The target is a PqqD family protein from Sphingomonas.

Target sequence: MSATYRRTAATMSTDVGDDVVALQADRGFAYGMEEVTATVWRLLEEPRGIDDLVARLTSEYEVDDAQCRAEVVALLEQMTSEGLVEEVR

Starting nanobody, numbered sequentially along the chain: QLQLVESGGGLVQAGGSLRLSCTASGSIYRMGWFRQGPGKEREFVASIRWSSGTAYYVDSVKGRFTISRDNAKNTLYLQMNSLKSEDTAVYYCAALPKRTRLSELHWGKGTRVTVSS

Folding the sequences together gives this model.
């Protein structure tokens, strides 16, 4: 079963054109998000699992499912390490 | 290490104008301004994509503030007109030195703007 992820409560964000700027208040850092990262962030306005994220991304883009999954996993790991998202369990 | 040095803050009467500057020590993909008012969290004000000059603004400053840059001087500007007391804040220059899908913003130390009524 794939894990579910959500935005952390300490993170606020706003759109800047096609991109996102997020402020993580607990750590005091801000982040720019572009391309696939901004799309994943917007999808996480509601909690979502990796399978759901991959399905939505592959329906929107012509990309290989296995490659998309690997990129989503890596992105979620990075966002988790920065305190932007967290695993729901 | 990207360094950002802001200047141009000060005390101004409501309805007045100020021009902020921020000089960067290195390569820039995008720069912008954030501000933090008394007792508030830091908020986005405006940004500019360095290569194209395309600007973005928060709604509360549209029509009053203009962001611009000078490539030759590696300097960002914020022209602030028709200032209101609500614009009182420490203004922070922020920058992304390169295009990546997730990047931490670099910050200056800030410059204080006080708008008296």
């Amino acid at each position: 079963m794939s894990a579910t992820y959500r935005r952390t409560a300490a993170t606020m964000s706003t759109d800047v054109g096609d991109d996102v700027v997020a402020l993580q208040a607990d750590r005091g850092f801000a982040y720019g998000m572009e391309e696939v990262t901004a799309t994943v962030w917007r999808l996480l306005e509601e909690p979502r699992g990796i399978d759901d994220l991959v399905a939505r991304l592959t329906s929107e883009y012509e990309v290989d499912d296995a490659q998309c999954r690997a990129e989503v996993v890596a992105l979620l790991e990075q966002m988790t390490s920065e305190g932007l998202v967290e695993e729901v369990r | 290490q990207l360094q950002l040095v802001e200047s141009g803050g000060g005390l101004v009467q409501a309805g007045g104008s100020l021009r902020l500057s921020c000089t960067a020590s290195g390569s820039i993909y995008r720069m912008g301004w954030f501000r933090q008012g008394p007792g508030k969290e830091r908020e986005f004000v405006a940004s500019i994509r360095w290569s194209s000059g395309t600007a973005y603004y928060v709604d509360s400053v549209k029509g009053r503030f203009t962001i611009s840059r000078d490539n030759a001087k590696n300097t960002l500007y914020l022209q602030m007109n028709s200032l209101k007391s609500e614009d009182t804040a420490v203004y922070y220059c922020a920058a992304l030195p390169k295009r990546t899908r997730l990047s931490e913003l670099h910050w200056g130390k800030g410059t204080r703007v006080t708008v008296s009524s």

All structures and binding effects here are computational estimates, and only experiments could confirm them.

Problem: Round 1 changes S to I at position 103, in the nanobody's third binding loop, CDR3. How does this compare with the starting design?

Solution: It ranks lower. The binder's S103 makes a backbone-to-backbone hydrogen bond with G32 in a target strand, whereas the variant cannot be placed with confidence. Isoleucine branches at its beta carbon, right beside the backbone, which may hinder that close pairing.

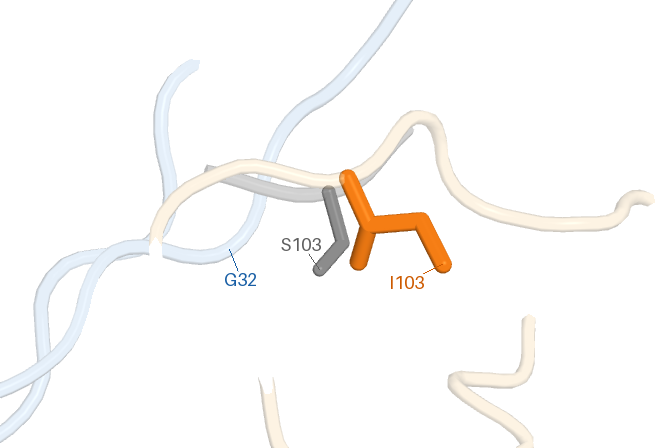
S to I at position 103 near target G32, with the old side chain gray, the new one orange and target residues blue. Here and below, any dashes link polar atoms that lie close in one sampled model; the text counts only contacts that most of the models share.

Problem: What follows from Y to K at position 29, in the binder's first loop, CDR1?

Solution: The substitution is predicted to destabilize the complex. Y29 lies against target E34 and hydrogen-bonds to it. Lysine could in principle pair with that glutamate, but no reliable binding geometry emerges, suggesting that a flexible positive chain cannot stand in for the ring and its hydroxyl.

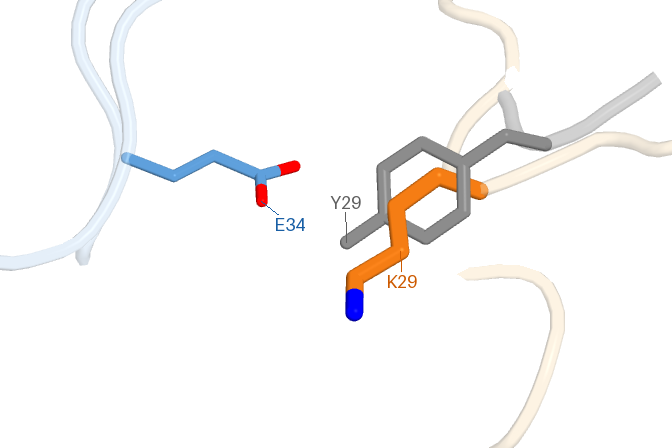
Y to K at position 29, beside target E34.

Problem: In CDR3, how does L to S at position 102 fare?

Solution: The variant is predicted to bind more weakly. L102 nestles among target Y31, M33, T37, Q78 and L84, a largely nonpolar pocket where strand and helices meet. Small, polar serine probably leaves it unfilled, although the model is too uncertain to show the new contacts.

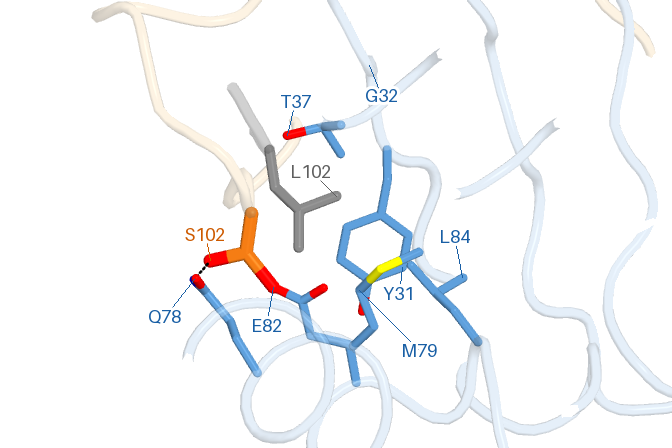
L to S at position 102, with target Y31, T37, Q78 and L84.

Problem: How does the binder respond to an acid at the same site, L to E at position 102?

Solution: It ranks below the starting design. Leucine's snug fit gives way to a complex with no dependable arrangement. Burying a carboxylate beside target M33 and L84 would mean stripping away its water, a likely source of the penalty.

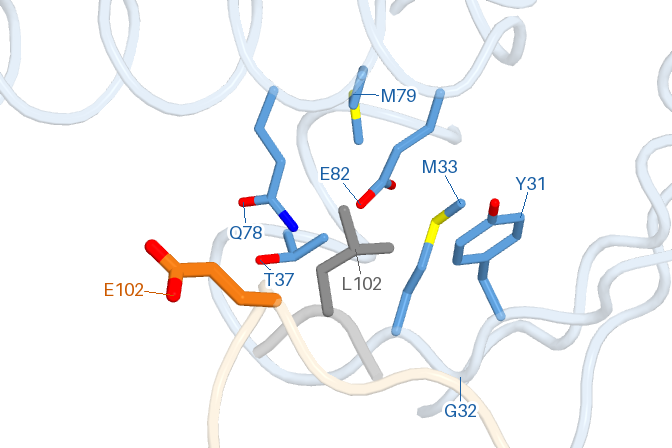
L to E at position 102, among target Y31, M33, Q78 and E82.

Problem: And what of the opposite charge, L to K at position 102?

Solution: This too is predicted to destabilize the complex, and the binder's placement is again unresolved. Lysine has a long hydrocarbon stem but ends in a charge. With both signs disfavored, the target pocket that holds leucine appears to prefer an uncharged, hydrophobic occupant.

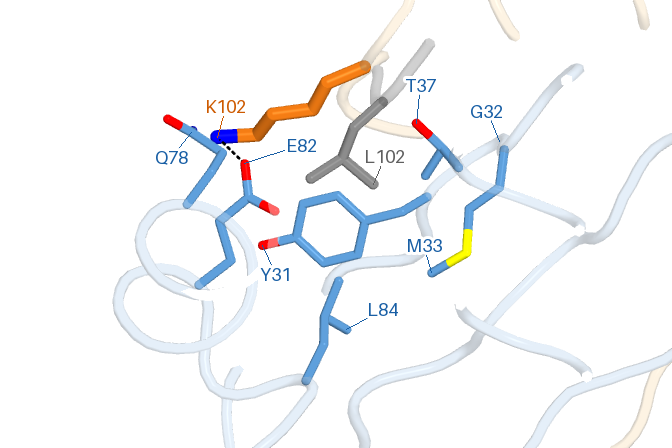
L to K at position 102, with target Y31, M33, E82 and L84.

Problem: Round 6 brings T to D at position 100, also in CDR3. Where does it rank?

Solution: Far higher, so D100 is carried forward in the incumbent, the best design so far. Both threonine and aspartate only graze target E34, and direct contacts do not explain the gain. Aspartate might help set the shape of the loop between the binder's R99 and R101, but that is conjecture.

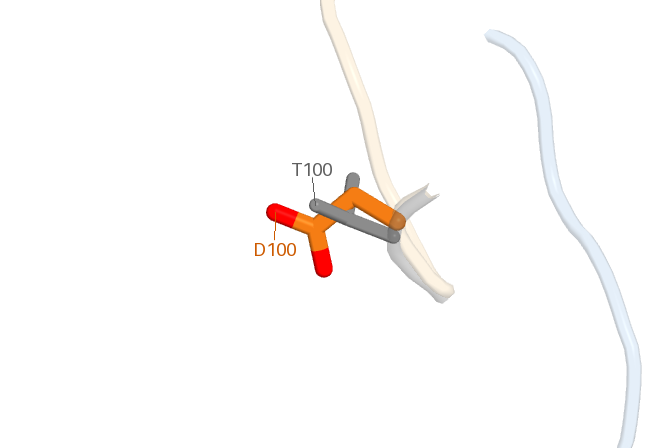
T to D at position 100, with no target residue near enough to be drawn.

Problem: With D100 in place, what does R to W at position 30, in CDR1, do?

Solution: Predicted binding is weaker. The incumbent's R30 rests against target D19 and forms salt bridges with both D19 and E34. Tryptophan merely brushes target V21, so its large neutral ring seems to offer little in return for the lost charge pairing.

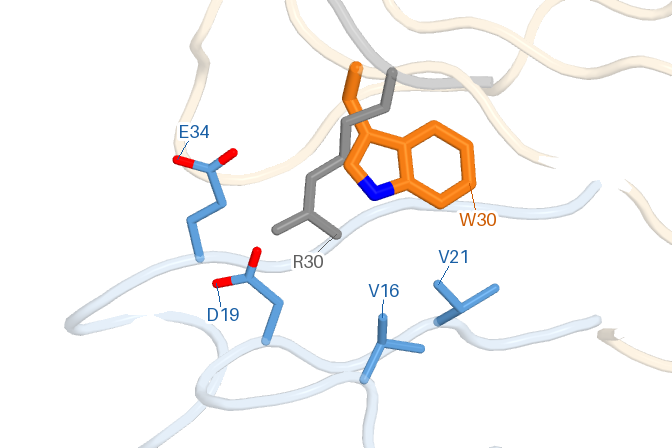
R to W at position 30, near target V16, D19, V21 and E34.

Problem: Back in CDR3, what is the effect of R to H at position 101?

Solution: The ranking is essentially unchanged, and the incumbent keeps R101. Either residue hydrogen-bonds through its backbone to the backbone of target E34, and both make a backbone hydrogen bond with target T37. Such bonds need no particular side chain, which may explain the tolerance.

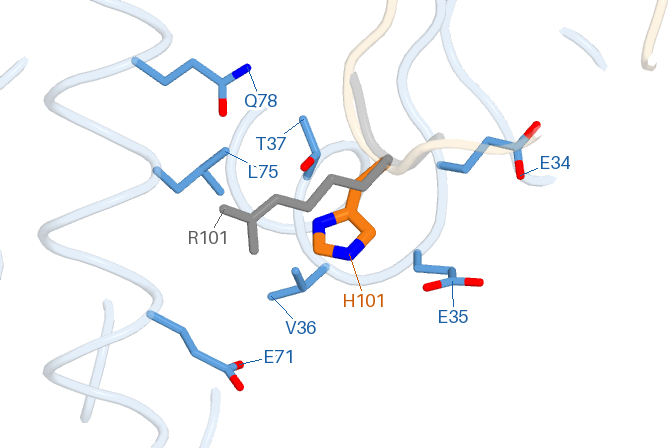
R to H at position 101, with target E34, T37, E71 and L75.

Problem: How does an aliphatic side chain in CDR1, R to L at position 30, compare with the incumbent?

Solution: It ranks lower. Leucine leans on target V16 but gives up the salt bridges to D19 and E34. The binder's Y29 also leaves target E34 to hydrogen-bond with D19, while its R99 and R101 gain contacts with E34. This rearrangement apparently cannot replace a positive charge between the acids.

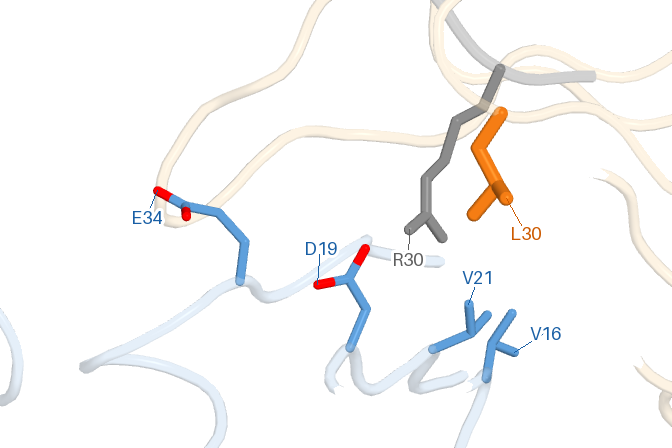
R to L at position 30, alongside target V16, D19, V21 and E34.

Problem: Round 10 exchanges one hydrophobic binder residue for another, L to V at position 102. What happens?

Solution: The variant is predicted to bind far more weakly. Valine still touches target Y31 and Q78 but no longer reaches M33, T37 or L84, and the binder's R101 loses its backbone pairing with target E34. Hydrophobicity alone seems insufficient: the pocket probably needs leucine's length and shape as well.

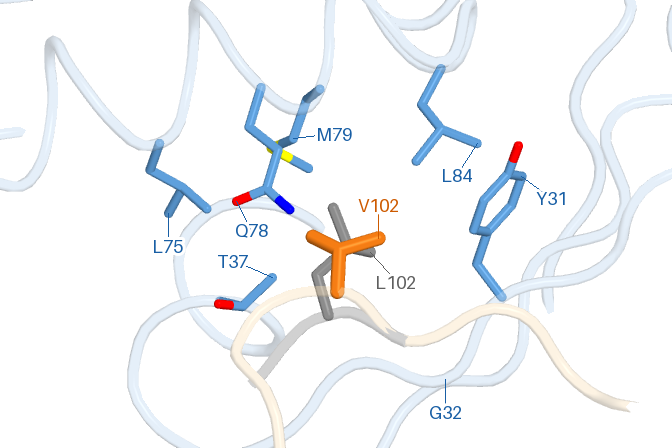
L to V at position 102, amid target Y31, T37, Q78 and L84.

Problem: What comes of adding a methyl group in CDR3, through S to T at position 103?

Solution: The design ranks lower. Both residues make the backbone hydrogen bond with target G32, so the contacts leave the difference unexplained. Threonine does share isoleucine's beta branch, hinting that bulk next to the backbone is unwelcome here.

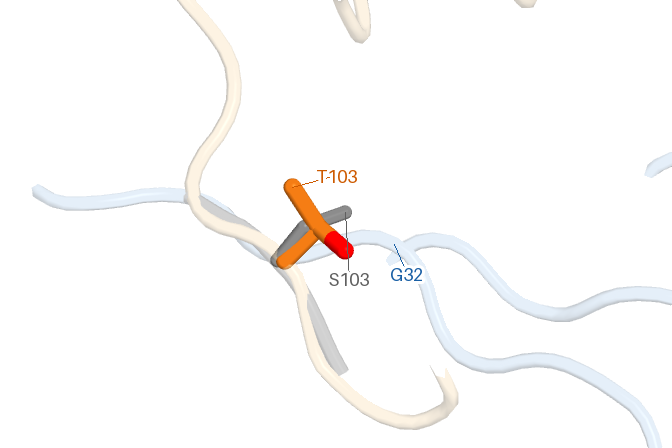
S to T at position 103, next to target G32.

Problem: E to K at position 104 reverses a charge in CDR3. How is the complex affected?

Solution: The substitution is predicted to stabilize it, and K104 joins D100 in the incumbent. Like glutamate, lysine lies against the target's aromatic F29 and Y31, but it adds a salt bridge to E82 on a target helix. The gain plausibly comes from keeping that packing while presenting a complementary charge.

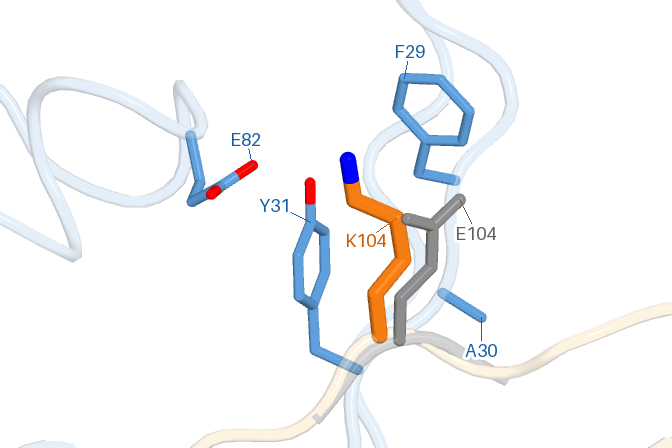
E to K at position 104, with target F29, Y31 and E82.

Problem: Starting from this new incumbent, how does K to P at position 104 perform?

Solution: It is predicted to bind more weakly. Proline retains contact with target Y31 but loses F29 and the E82 salt bridge. Nearby, the binder's R101 and S103 lose their backbone pairing with target E34 and G32, and its L102 parts from T37, although R101 gains packing against target L75. Besides removing the charge, proline's rigid ring probably distorts this stretch.

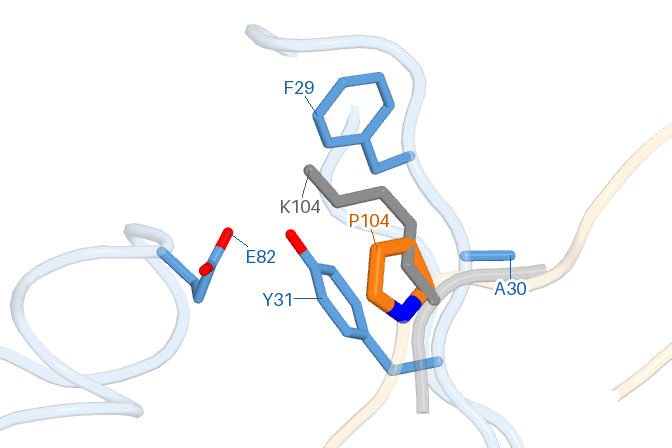
K to P at position 104, beside target F29, Y31 and E82.

Problem: Round 14 puts another positive charge into CDR3, with S to R at position 103. What is the result?

Solution: The variant ranks far lower. Serine pairs with the backbone of target G32, but arginine yields no trustworthy model of the complex. Its bulky, charged tip may be hard to accommodate so close to the target strand.

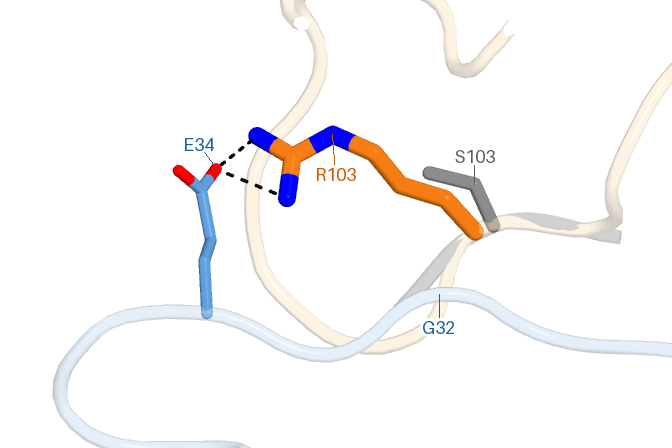
S to R at position 103, near target G32 and E34.

Problem: What does D to H at position 100 mean for the binder?

Solution: It is predicted to destabilize the complex. Histidine, like aspartate, has only a glancing contact with target E34, so the interface again gives no explanation. Aspartate now outranks both threonine and histidine, consistent with a role for its charge or shape within the binder's own loop.

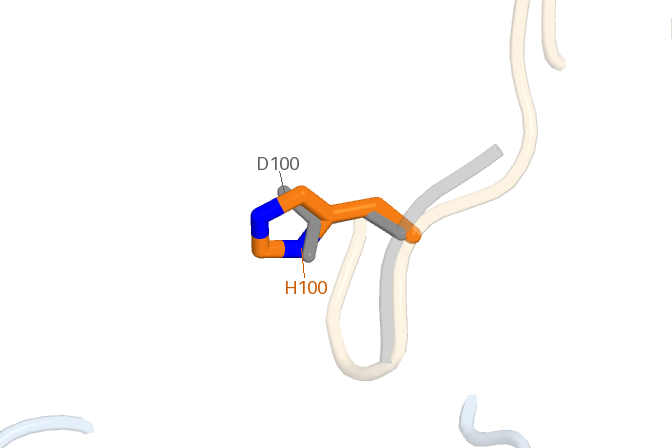
D to H at position 100, where no target residue lies close enough to appear.

Problem: S to T at position 103 returns, this time in a binder carrying K104. How does it rank?

Solution: Lower than the incumbent, as before. The backbone bond to target G32 again survives, leaving no lost contact to blame. Seeing the same result with either E104 or K104 suggests that the preference is local to position 103.

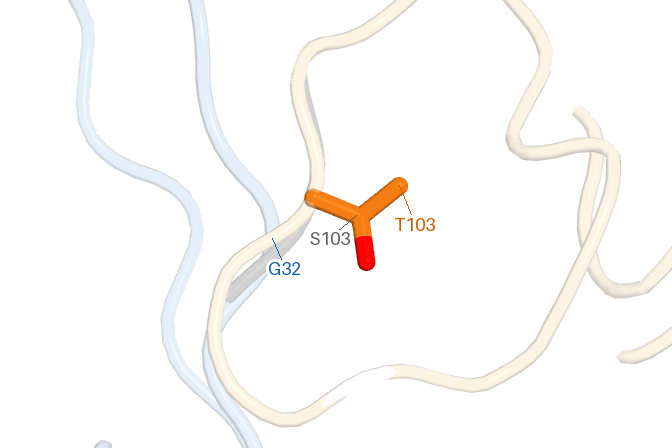
S to T at position 103, shown with target G32.

Problem: Earlier in CDR3, what follows from R to N at position 99?

Solution: The complex is predicted to be strongly destabilized. R99 forms salt bridges with E34 and E35 in a target loop, while the shorter, neutral asparagine scarcely reaches E34. The binder also loses the backbone pairing of R101 with target E34 and the contact of L102 with target T37. The missing salt bridges are the likeliest cause.

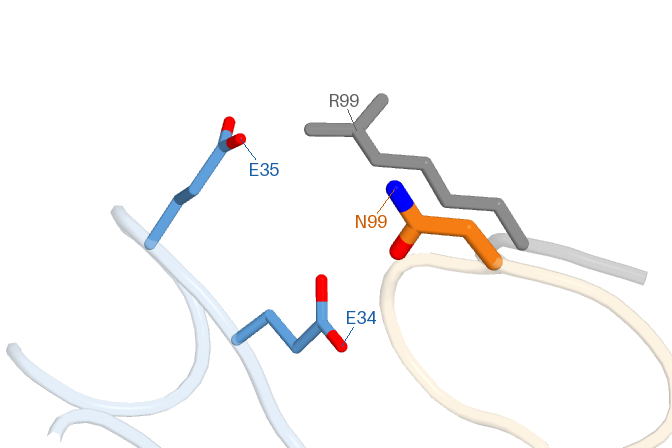
R to N at position 99, with target E34 and E35.

Problem: Y to F at position 29 removes a hydroxyl from CDR1. How does the design fare?

Solution: It ranks lower. Phenylalanine sits against target E34 as tyrosine does, but cannot hydrogen-bond to it. Together with the lysine result, this suggests that the site favors a ring and a hydrogen-bond donor in the same side chain.

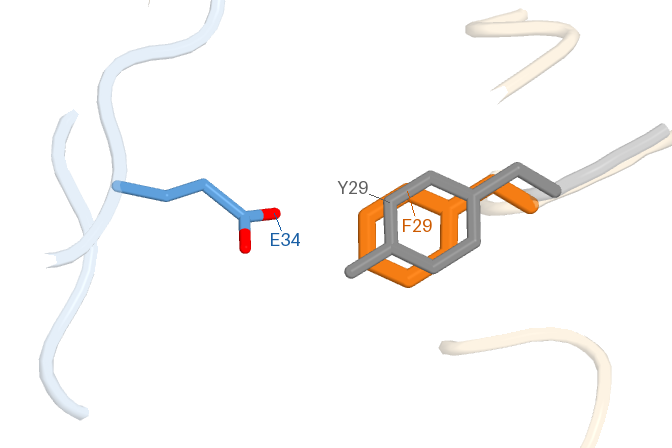
Y to F at position 29, next to target E34.

Problem: Round 19 introduces S to M at position 103 of the binder. What is the outcome?

Solution: The variant is predicted to bind more tightly and becomes the incumbent. Methionine keeps the backbone bond with target G32 and adds packing against G32 and E34. The binder's R49 gains a salt bridge to target E34, though R101 loses its backbone pairing with E34 and L102 its contact with target T37. Being unbranched and uncharged, methionine may settle along the strand in a way that isoleucine, threonine and arginine cannot.

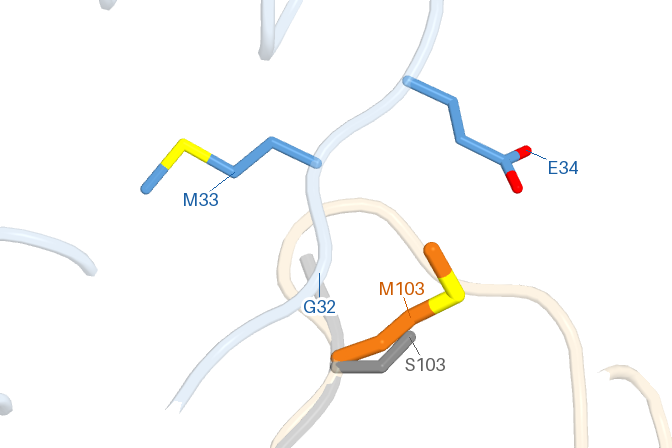
S to M at position 103, alongside target G32, M33 and E34.

The best design overall combines T to D at position 100, S to M at position 103 and E to K at position 104. It ranks far higher than the start, and its interface is modelled with confidence.

Final sequence: QLQLVESGGGLVQAGGSLRLSCTASGSIYRMGWFRQGPGKEREFVASIRWSSGTAYYVDSVKGRFTISRDNAKNTLYLQMNSLKSEDTAVYYCAALPKRDRLMKLHWGKGTRVTVSS

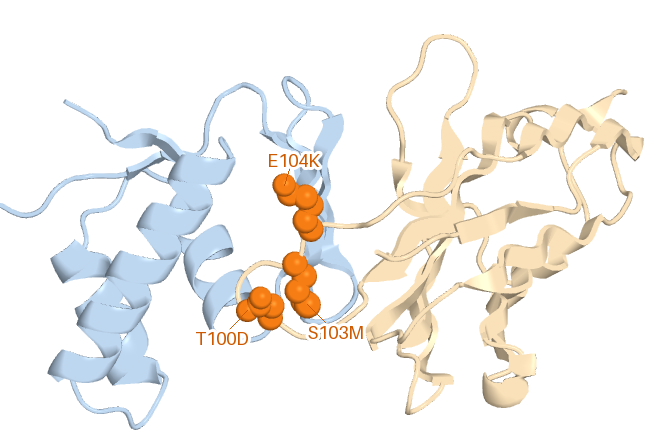
The whole final complex, with the target pale blue, the binder pale orange and the side chains that differ from the start as orange spheres.

Against this target, the predictions favor a CDR3 that pairs with a target strand and fills the pocket beside it. The backbones of binder M103 and L105 bond to target G32 and A30, while L102 sits among target Y31, M33, Q78, M79, E82 and L84. Leucine is preferred at 102, and flexible, nonpolar methionine at 103. The binder's F34, F44, Y56 and W107 add aromatic packing, though their importance is untested.

Around this core, the predictions favor long positive side chains facing the target's acids: binder R30 and the untested R49 toward D19 and E34, R99 toward E34 and E35, and K104 toward E82. They also favor tyrosine at binder position 29 and aspartate at 100, the latter despite minimal target contact. Position 101 tolerates histidine in the one background tried, although its arginine pairs with target E71 in the final model.

The changes the predictions discourage in the binder are shorter or charged residues at 102, beta-branched residues or arginine at 103, proline at 104, neutral replacements at 30 or 99, and loss of the hydroxyl at 29.